The starting design was a nanobody modelled against a DUF3768 domain-containing protein from Sphingomonadales.

Target sequence: MTIPAIERIARLNDRCRQGLDPNARIMVTRNCLARLTGDDVGIAEVLAQAELLAAVRRYAFKPGDGPERDFGGFDLKGERIFFKIDYYDLALEFGSDDPSDASITRRVLTVMLAEDY

Starting nanobody: QVQLQESGGGLVQPGGSLRLSCAASGFTFGDYNMYWVRQAPEKGLEWVSTISKDGSKKYYKDSVKGRFTVSRDNAKNTLYLQMNSLKPEDAAQYYCAKPEYYPDYVEYFGYSRGQGTQVTVSS

Predicted complex (target, then binder):
Amino acid sequence: MTIPAIERIARLNDRCRQGLDPNARIMVTRNCLARLTGDDVGIAEVLAQAELLAAVRRYAFKPGDGPERDFGGFDLKGERIFFKIDYYDLALEFGSDDPSDASITRRVLTVMLAEDY
Amino acid sequence: QVQLQESGGGLVQPGGSLRLSCAASGFTFGDYNMYWVRQAPEKGLEWVSTISKDGSKKYYKDSVKGRFTVSRDNAKNTLYLQMNSLKPEDAAQYYCAKPEYYPDYVEYFGYSRGQGTQVTVSS
């Protein structure tokens, strides 16, 4: 039984979002961290990152969301946060030739303020 | 080349203790805040503890406060995690991690974490 490519992409994105993709790159914008910490303080940023990633991992997609589950938004500490997953080749130089094939795709999860989008 | 090597994991009973070590090389260890993170089977990476570059500030996930103590010895390029009163939910692969900074981003768990050391808690 073959799972449609769109659903294979979505399942790989779920794994990425949940921290289960060892090849993924996870980025948080410095603007997002500065807003949540009140300044650009090194150790406070780590705590903010932990809160952000926990919220991203627990994010619940709704029926009207896109079929790839590659984008979401939530509120944290009075700020509107977005996350998105982008698909690259393994060298991070170009887009992936097949995002449903994890063996040739490196996912980049970016967490940001809505205004960074 | 940044290298981090965790050790000290093992099998313990609930309530037991373990001390994890992380040997660091390939960068100026004392210039970086360092982290402990963990990953249980079928779960995502979870932040456990942070220690400032000079060791003066220490932070913990709420569920481990009072049971875990992070420390570092910058002369030995080594990070430690003392784990007391271990619970079944603490069972995981434990990693030490070094942050990677970019002009517009911070990479959490980027290229700079070790291979991990397994902590198993069972009666």

Numbering runs sequentially along each chain, without an antibody scheme. The binder's CDR3 loop lay along a target strand, with Asp104, Val106 and Tyr108 making backbone hydrogen bonds to target Arg30, Val28 and Ile26. Binder Glu107 formed a salt bridge with target Arg25, while CDR2 rested on the target helix bearing Ile43, Val46 and Leu47. All structures and outcomes here were computed, so experiments might tell a different story.

Each design was made from, and compared with, the best so far, called the working design. Substitutions carried forward only where stated.

## Design 1: positions 104 and 107

Aspartate 104 to methionine and glutamate 107 to glutamine altered the partners of target Arg30 and Arg25, respectively. The design ranked lower. It could not be placed reliably on the target; losing the salt bridge may have contributed.

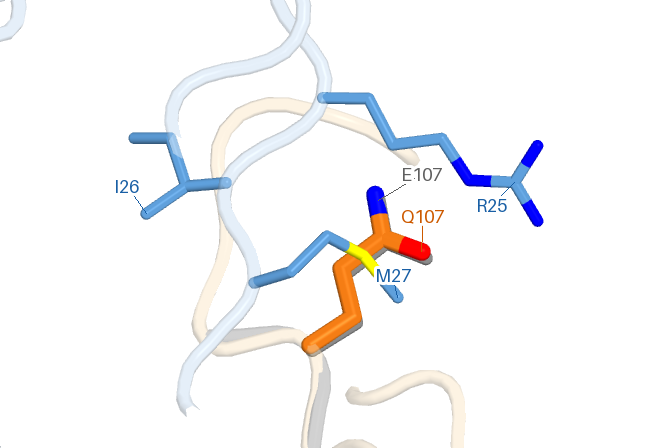
Glutamate 107 to glutamine, with the old side chain gray, the new one orange, and target Arg25, Ile26 and Met27 blue. Here and below, any dashes link polar atoms that lie close in one sampled model; a bond that most other predictions lack is treated as absent in the text.

## Design 2: position 111

Tyrosine 111, which lay against target Arg25, was changed to lysine. A predicted gain made this the working design. Binder Arg113 acquired a hydrogen bond to the backbone of target Pro22, while binder Tyr35 left target Val46. The lysine itself put positive charge near Arg25, so its local contacts did not explain the gain.

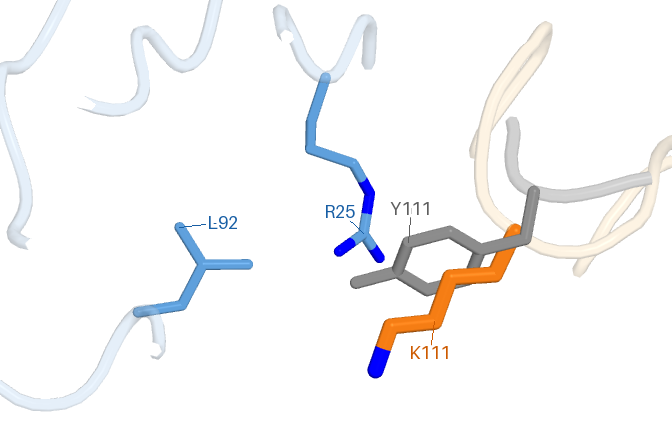
Tyrosine 111 to lysine, with target Arg25 and Leu92.

## Design 3: position 110

Glycine 110 to aspartate added a side chain where the binder had only grazed target Arg25. The predicted loss was large, and no dependable pose emerged. Glycine may have allowed a loop shape that aspartate adopted less readily.

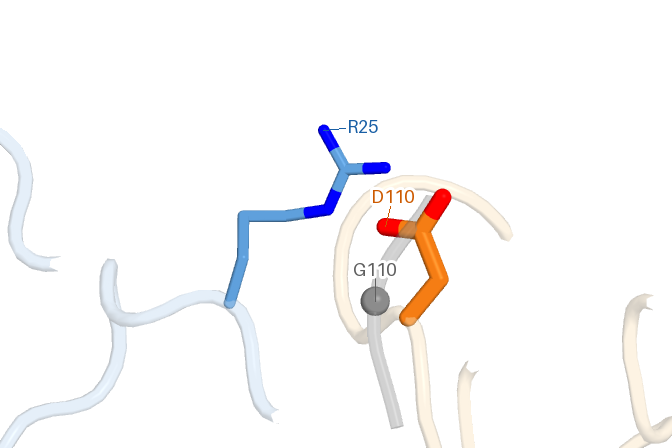
Glycine 110 to aspartate, beside target Arg25.

## Design 4: positions 105 and 111

Tyrosine 105 to proline replaced a ring covering target Met27, Val28, Thr29 and Thr110, while lysine 111, near target Arg25, reverted to tyrosine. This ranked far lower, with its placement uncertain. The reversion undid an earlier gain, and proline probably sacrificed packing and constrained the backbone.

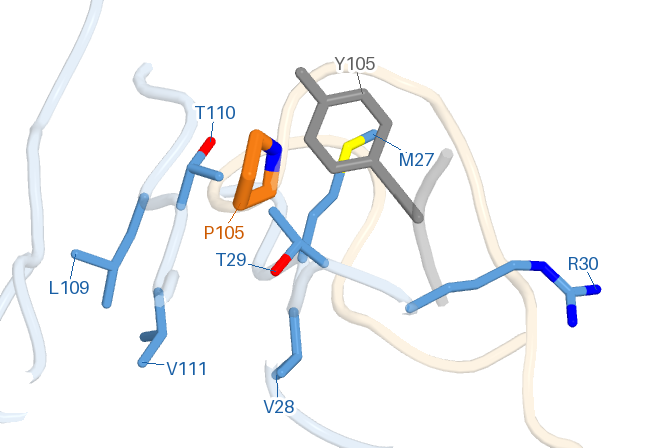
Tyrosine 105 to proline, laid onto the earlier pose, with target Met27, Val28, Thr29 and Thr110.

## Design 5: positions 59 and 106

Tyrosine 59 to glycine accompanied valine 106 to asparagine. The tyrosine had touched target Ile43; the valine had met target Leu33 and bonded to Val28's backbone. A predicted loss followed. Asn106 kept those contacts and hydrogen-bonded to target Arg30, but Gly59 scarcely reached Ile43. Lost packing or a polar amide beside leucine could have been responsible.

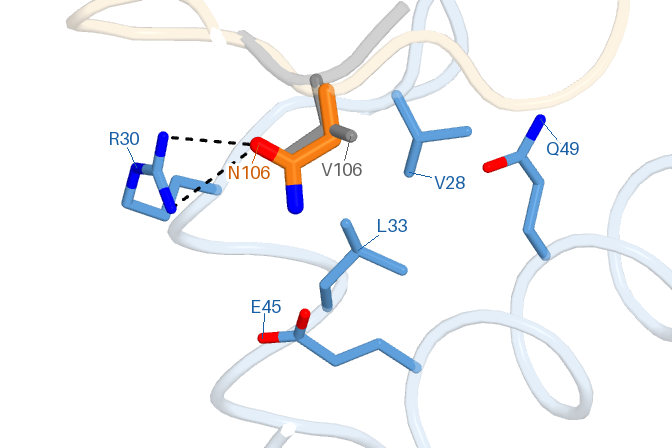
Valine 106 to asparagine, with target Val28, Arg30 and Leu33.

## Design 6: positions 102 and 103

Tyrosine 102, whose backbone bonded to target Arg30, and proline 103, which brushed it, were both changed to glutamate. The pair ranked lower. The backbone bond survived, but neither acid formed a salt bridge, and binder Tyr101 and Glu107 lost packing against target Arg30 and Met27, suggesting a disturbed loop.

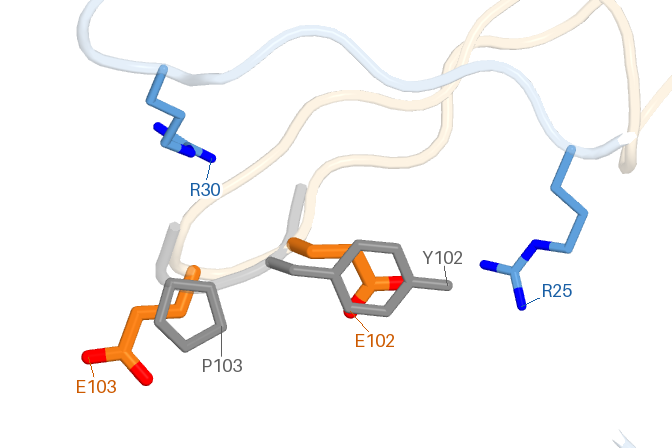
Tyrosine 102 and proline 103 to glutamate, with target Arg25 and Arg30.

## Design 7: positions 50 and 59

Threonine 50 to aspartate and tyrosine 59 to threonine changed residues resting on target Val46 and Ile43, respectively. The ranking held about level. Asp50 stayed on Val46 and Thr59 met target Leu47, so the helix seemed to accept alternative packing.

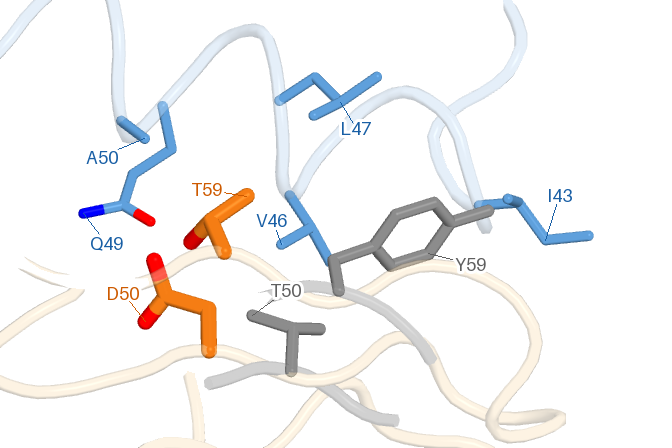
Threonine 50 to aspartate and tyrosine 59 to threonine, with target Ile43, Val46 and Leu47.

## Design 8: positions 103 and 105

Proline 103 to glutamate, at the edge of target Arg30, came with tyrosine 105 to phenylalanine, over target Met27 through Thr29 and Thr110. Predicted binding was essentially unchanged. Glu103's backbone bonded to Arg30, and Phe105 retained most of the packing, suggesting that the tyrosine hydroxyl was dispensable.

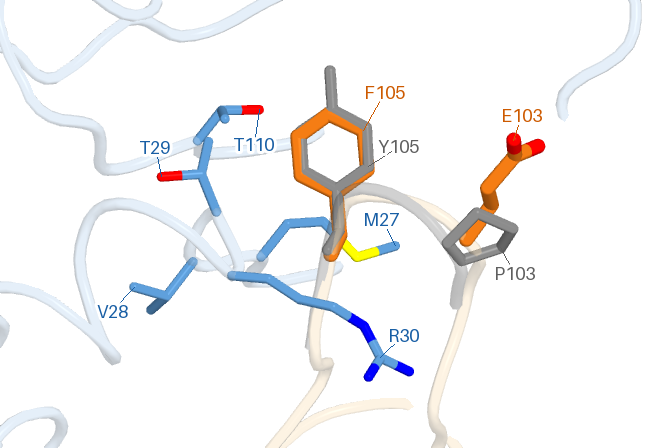
Proline 103 to glutamate and tyrosine 105 to phenylalanine, with target Met27, Thr29, Arg30 and Thr110.

## Design 9: positions 107 and 110

Glutamate 107, which paired with target Arg25 and touched Met27, was changed to threonine, and glycine 110, skimming Arg25, to aspartate. The result was a predicted loss. Thr107 kept only the Met27 contact, while Asp110 formed salt bridges with target Arg25 and Arg106. Relocating the acid apparently could not replace the original arrangement.

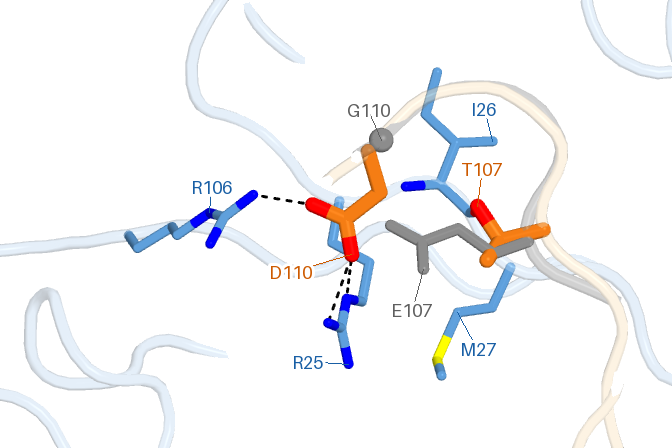
Glutamate 107 to threonine and glycine 110 to aspartate, with target Arg25, Met27 and Arg106.

## Design 10: positions 59 and 108

Tyrosine 59 to methionine and tyrosine 108 to threonine replaced rings touching target Ile43 and Gln49, respectively. The design ranked about the same. Met59 spread across target Ile43, Ala44 and Leu47; Thr108 met target Val28 and Gln49 and made a backbone bond to Ile26. These contacts may have offset the missing rings.

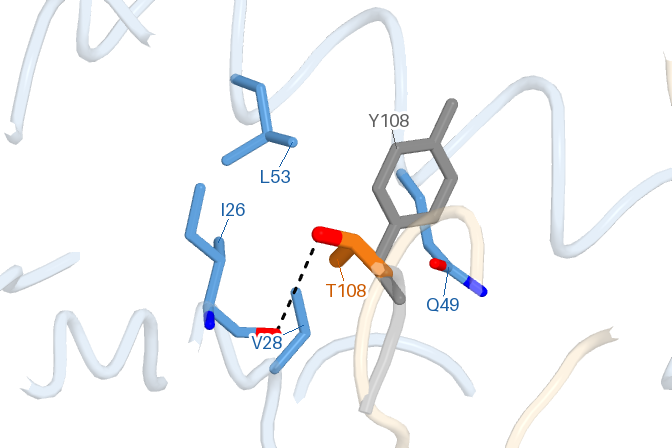
Tyrosine 108 to threonine, with target Ile26, Val28 and Gln49.

## Design 11: position 103

Proline 103, in marginal contact with target Arg30, was changed to lysine. The prediction hardly moved. Lysine stayed equally peripheral, which probably explained why its charge was tolerated.

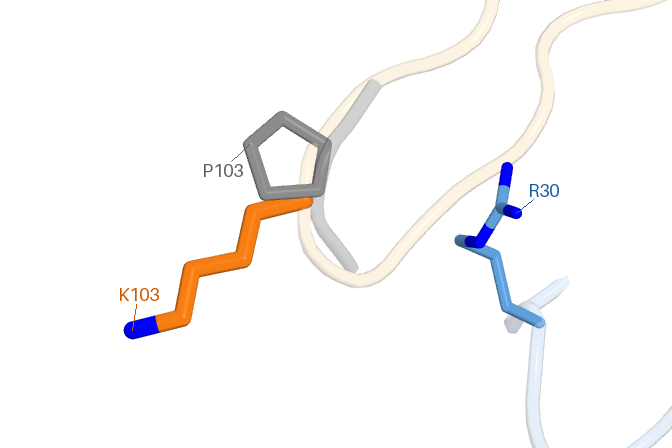
Proline 103 to lysine, beside target Arg30.

## Design 12: positions 106 and 107

Valine 106 to tyrosine enlarged the residue against target Val28 and Leu33, and glutamate 107 to aspartate shortened the partner of target Arg25. A large predicted loss resulted, without a trustworthy pose. Crowding at 106 and insufficient reach at 107 were both plausible causes.

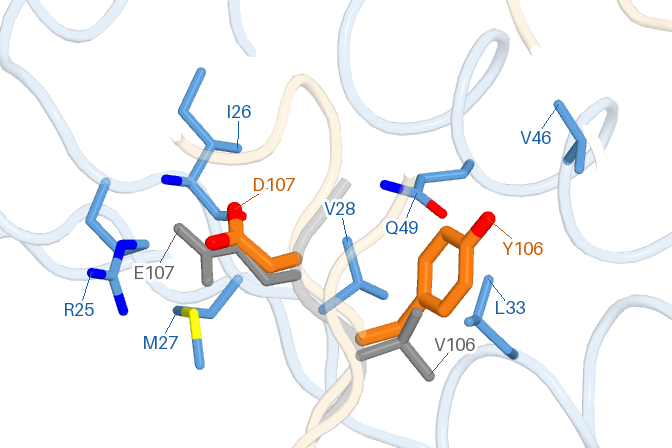
Valine 106 to tyrosine and glutamate 107 to aspartate, with target Arg25, Val28 and Leu33.

## Design 13: positions 57 and 104

Lysine 57, just reaching target Asp40 and Ile43, was changed to phenylalanine, and aspartate 104, backbone-bonded to target Arg30, to serine. Neither a clear gain nor a loss was predicted. Phe57 settled against Ile43, and Ser104 preserved the bond, which evidently needed no acidic side chain.

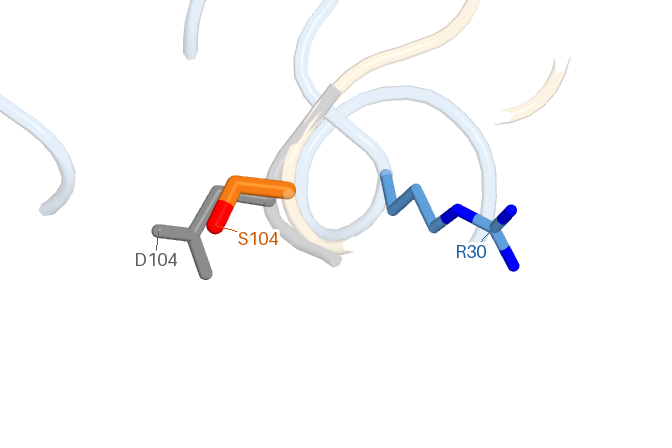
Aspartate 104 to serine, beside target Arg30.

## Design 14: position 105

Tyrosine 105 to glycine removed the side chain lying across target Met27, Val28, Thr29 and Thr110. It ranked lower. Glycine made only glancing contacts, and binder Asp104 lost its backbone bond to target Arg30. The ring probably both covered the strand and steadied the loop.

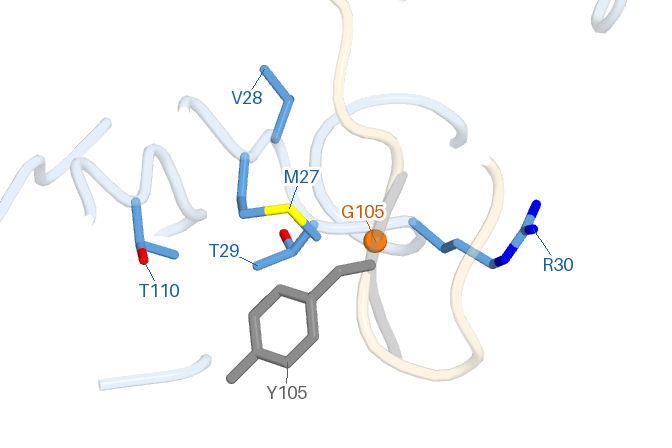
Tyrosine 105 to glycine, with target Met27, Thr29, Arg30 and Thr110.

## Design 15: positions 106 and 111

Valine 106 to tryptophan, beside target Val28 and Leu33, was combined with lysine 111 to glutamate, near target Arg25. The combination ranked far lower, and its position on the target was unresolved. As in design 12, bulk at 106 was a possible cause, though it could not be separated from the other substitution.

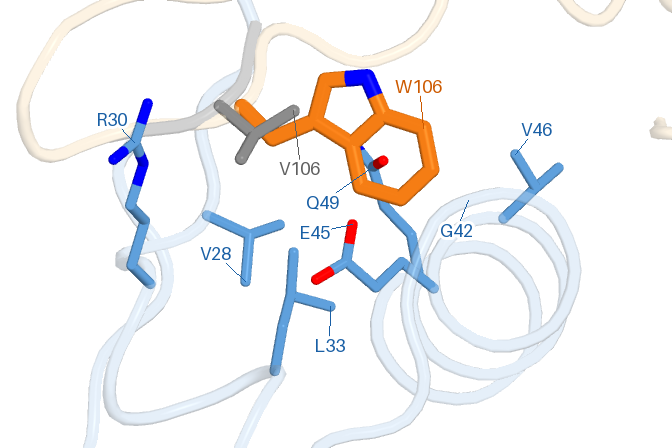
Valine 106 to tryptophan, with target Val28, Leu33 and Val46.

## Design 16: positions 108 and 109

Tyrosine 108, against target Gln49, was changed to phenylalanine, and phenylalanine 109, lightly touching target Ala24 through Ile26, to tyrosine. This ranked higher and became the working design. Phe108 nestled among target Leu33, Glu45, Val46 and Gln49, while Tyr109 reached target Leu53. Shedding the hydroxyl may have helped ring 108 fit this partly nonpolar patch, but neither substitution was tested alone.

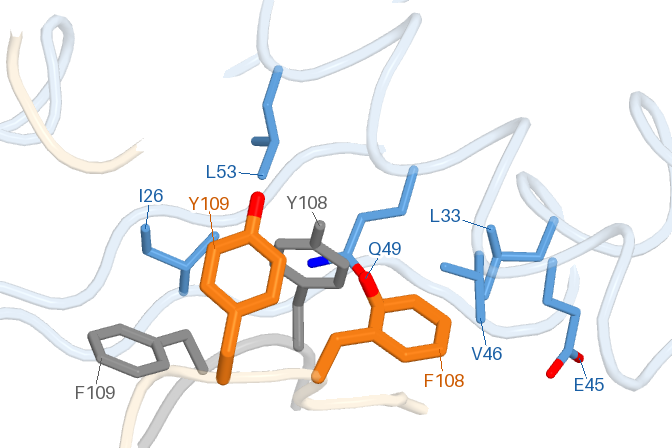
Tyrosine 108 to phenylalanine and phenylalanine 109 to tyrosine, with target Leu33, Val46, Gln49 and Leu53.

## Design 17: positions 52 and 108

Serine 52, grazing target Ile43, was changed to arginine, and phenylalanine 108, among target Leu33, Glu45, Val46 and Gln49, to histidine. The predicted gain was large, and both were kept. Arg52 lay along Ile43 and formed a salt bridge with target Asp40; His108 retained most of the packing and hydrogen-bonded to Gln49. Either or both may have helped by combining packing with a matched polar contact.

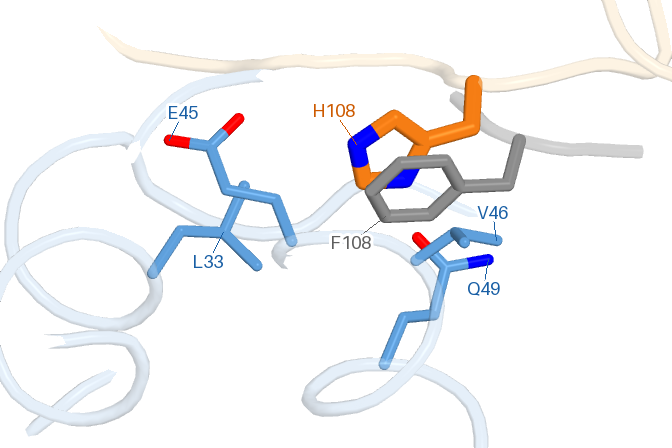
Phenylalanine 108 to histidine, with target Leu33, Glu45, Val46 and Gln49.

## What the predictions favored

Design 17 was the best overall and ranked far higher than the start, carrying Arg52, His108, Tyr109 and Lys111 in a confidently modelled complex.

Final nanobody: QVQLQESGGGLVQPGGSLRLSCAASGFTFGDYNMYWVRQAPEKGLEWVSTIRKDGSKKYYKDSVKGRFTVSRDNAKNTLYLQMNSLKPEDAAQYYCAKPEYYPDYVEHYGKSRGQGTQVTVSS

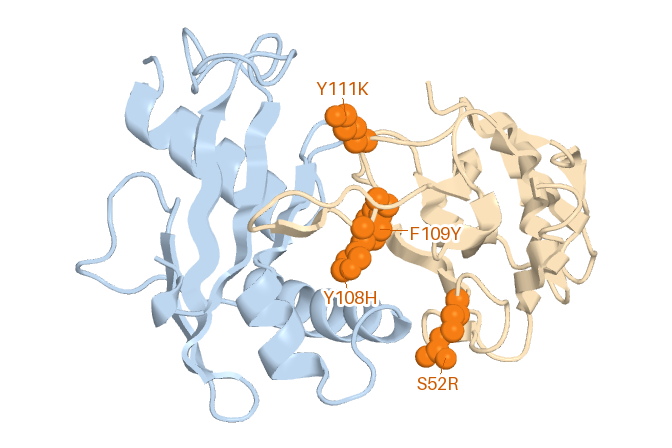
The final complex, with the target pale blue, the binder pale orange and side chains differing from the start as orange spheres.

The predictions favored a CDR3 whose backbone paired with target Val28 and Arg30, supported by an aromatic ring at binder position 105, a compact valine at 106 and glutamate at 107 facing target Arg25. Beside the target helices, they favored histidine at 108 together with arginine at 52 reaching target Asp40, in a design that retained Tyr109. Lysine outranked tyrosine at 111 for unclear reasons, while binder positions 103 and 104 tolerated some variety.

The clearest things to avoid were stripping the ring from 105 and replacing Gly110 with aspartate. Paired substitutions also argued, less directly, against bulky or polar residues at 106, glutamate at 102, and shortening or neutralizing Glu107.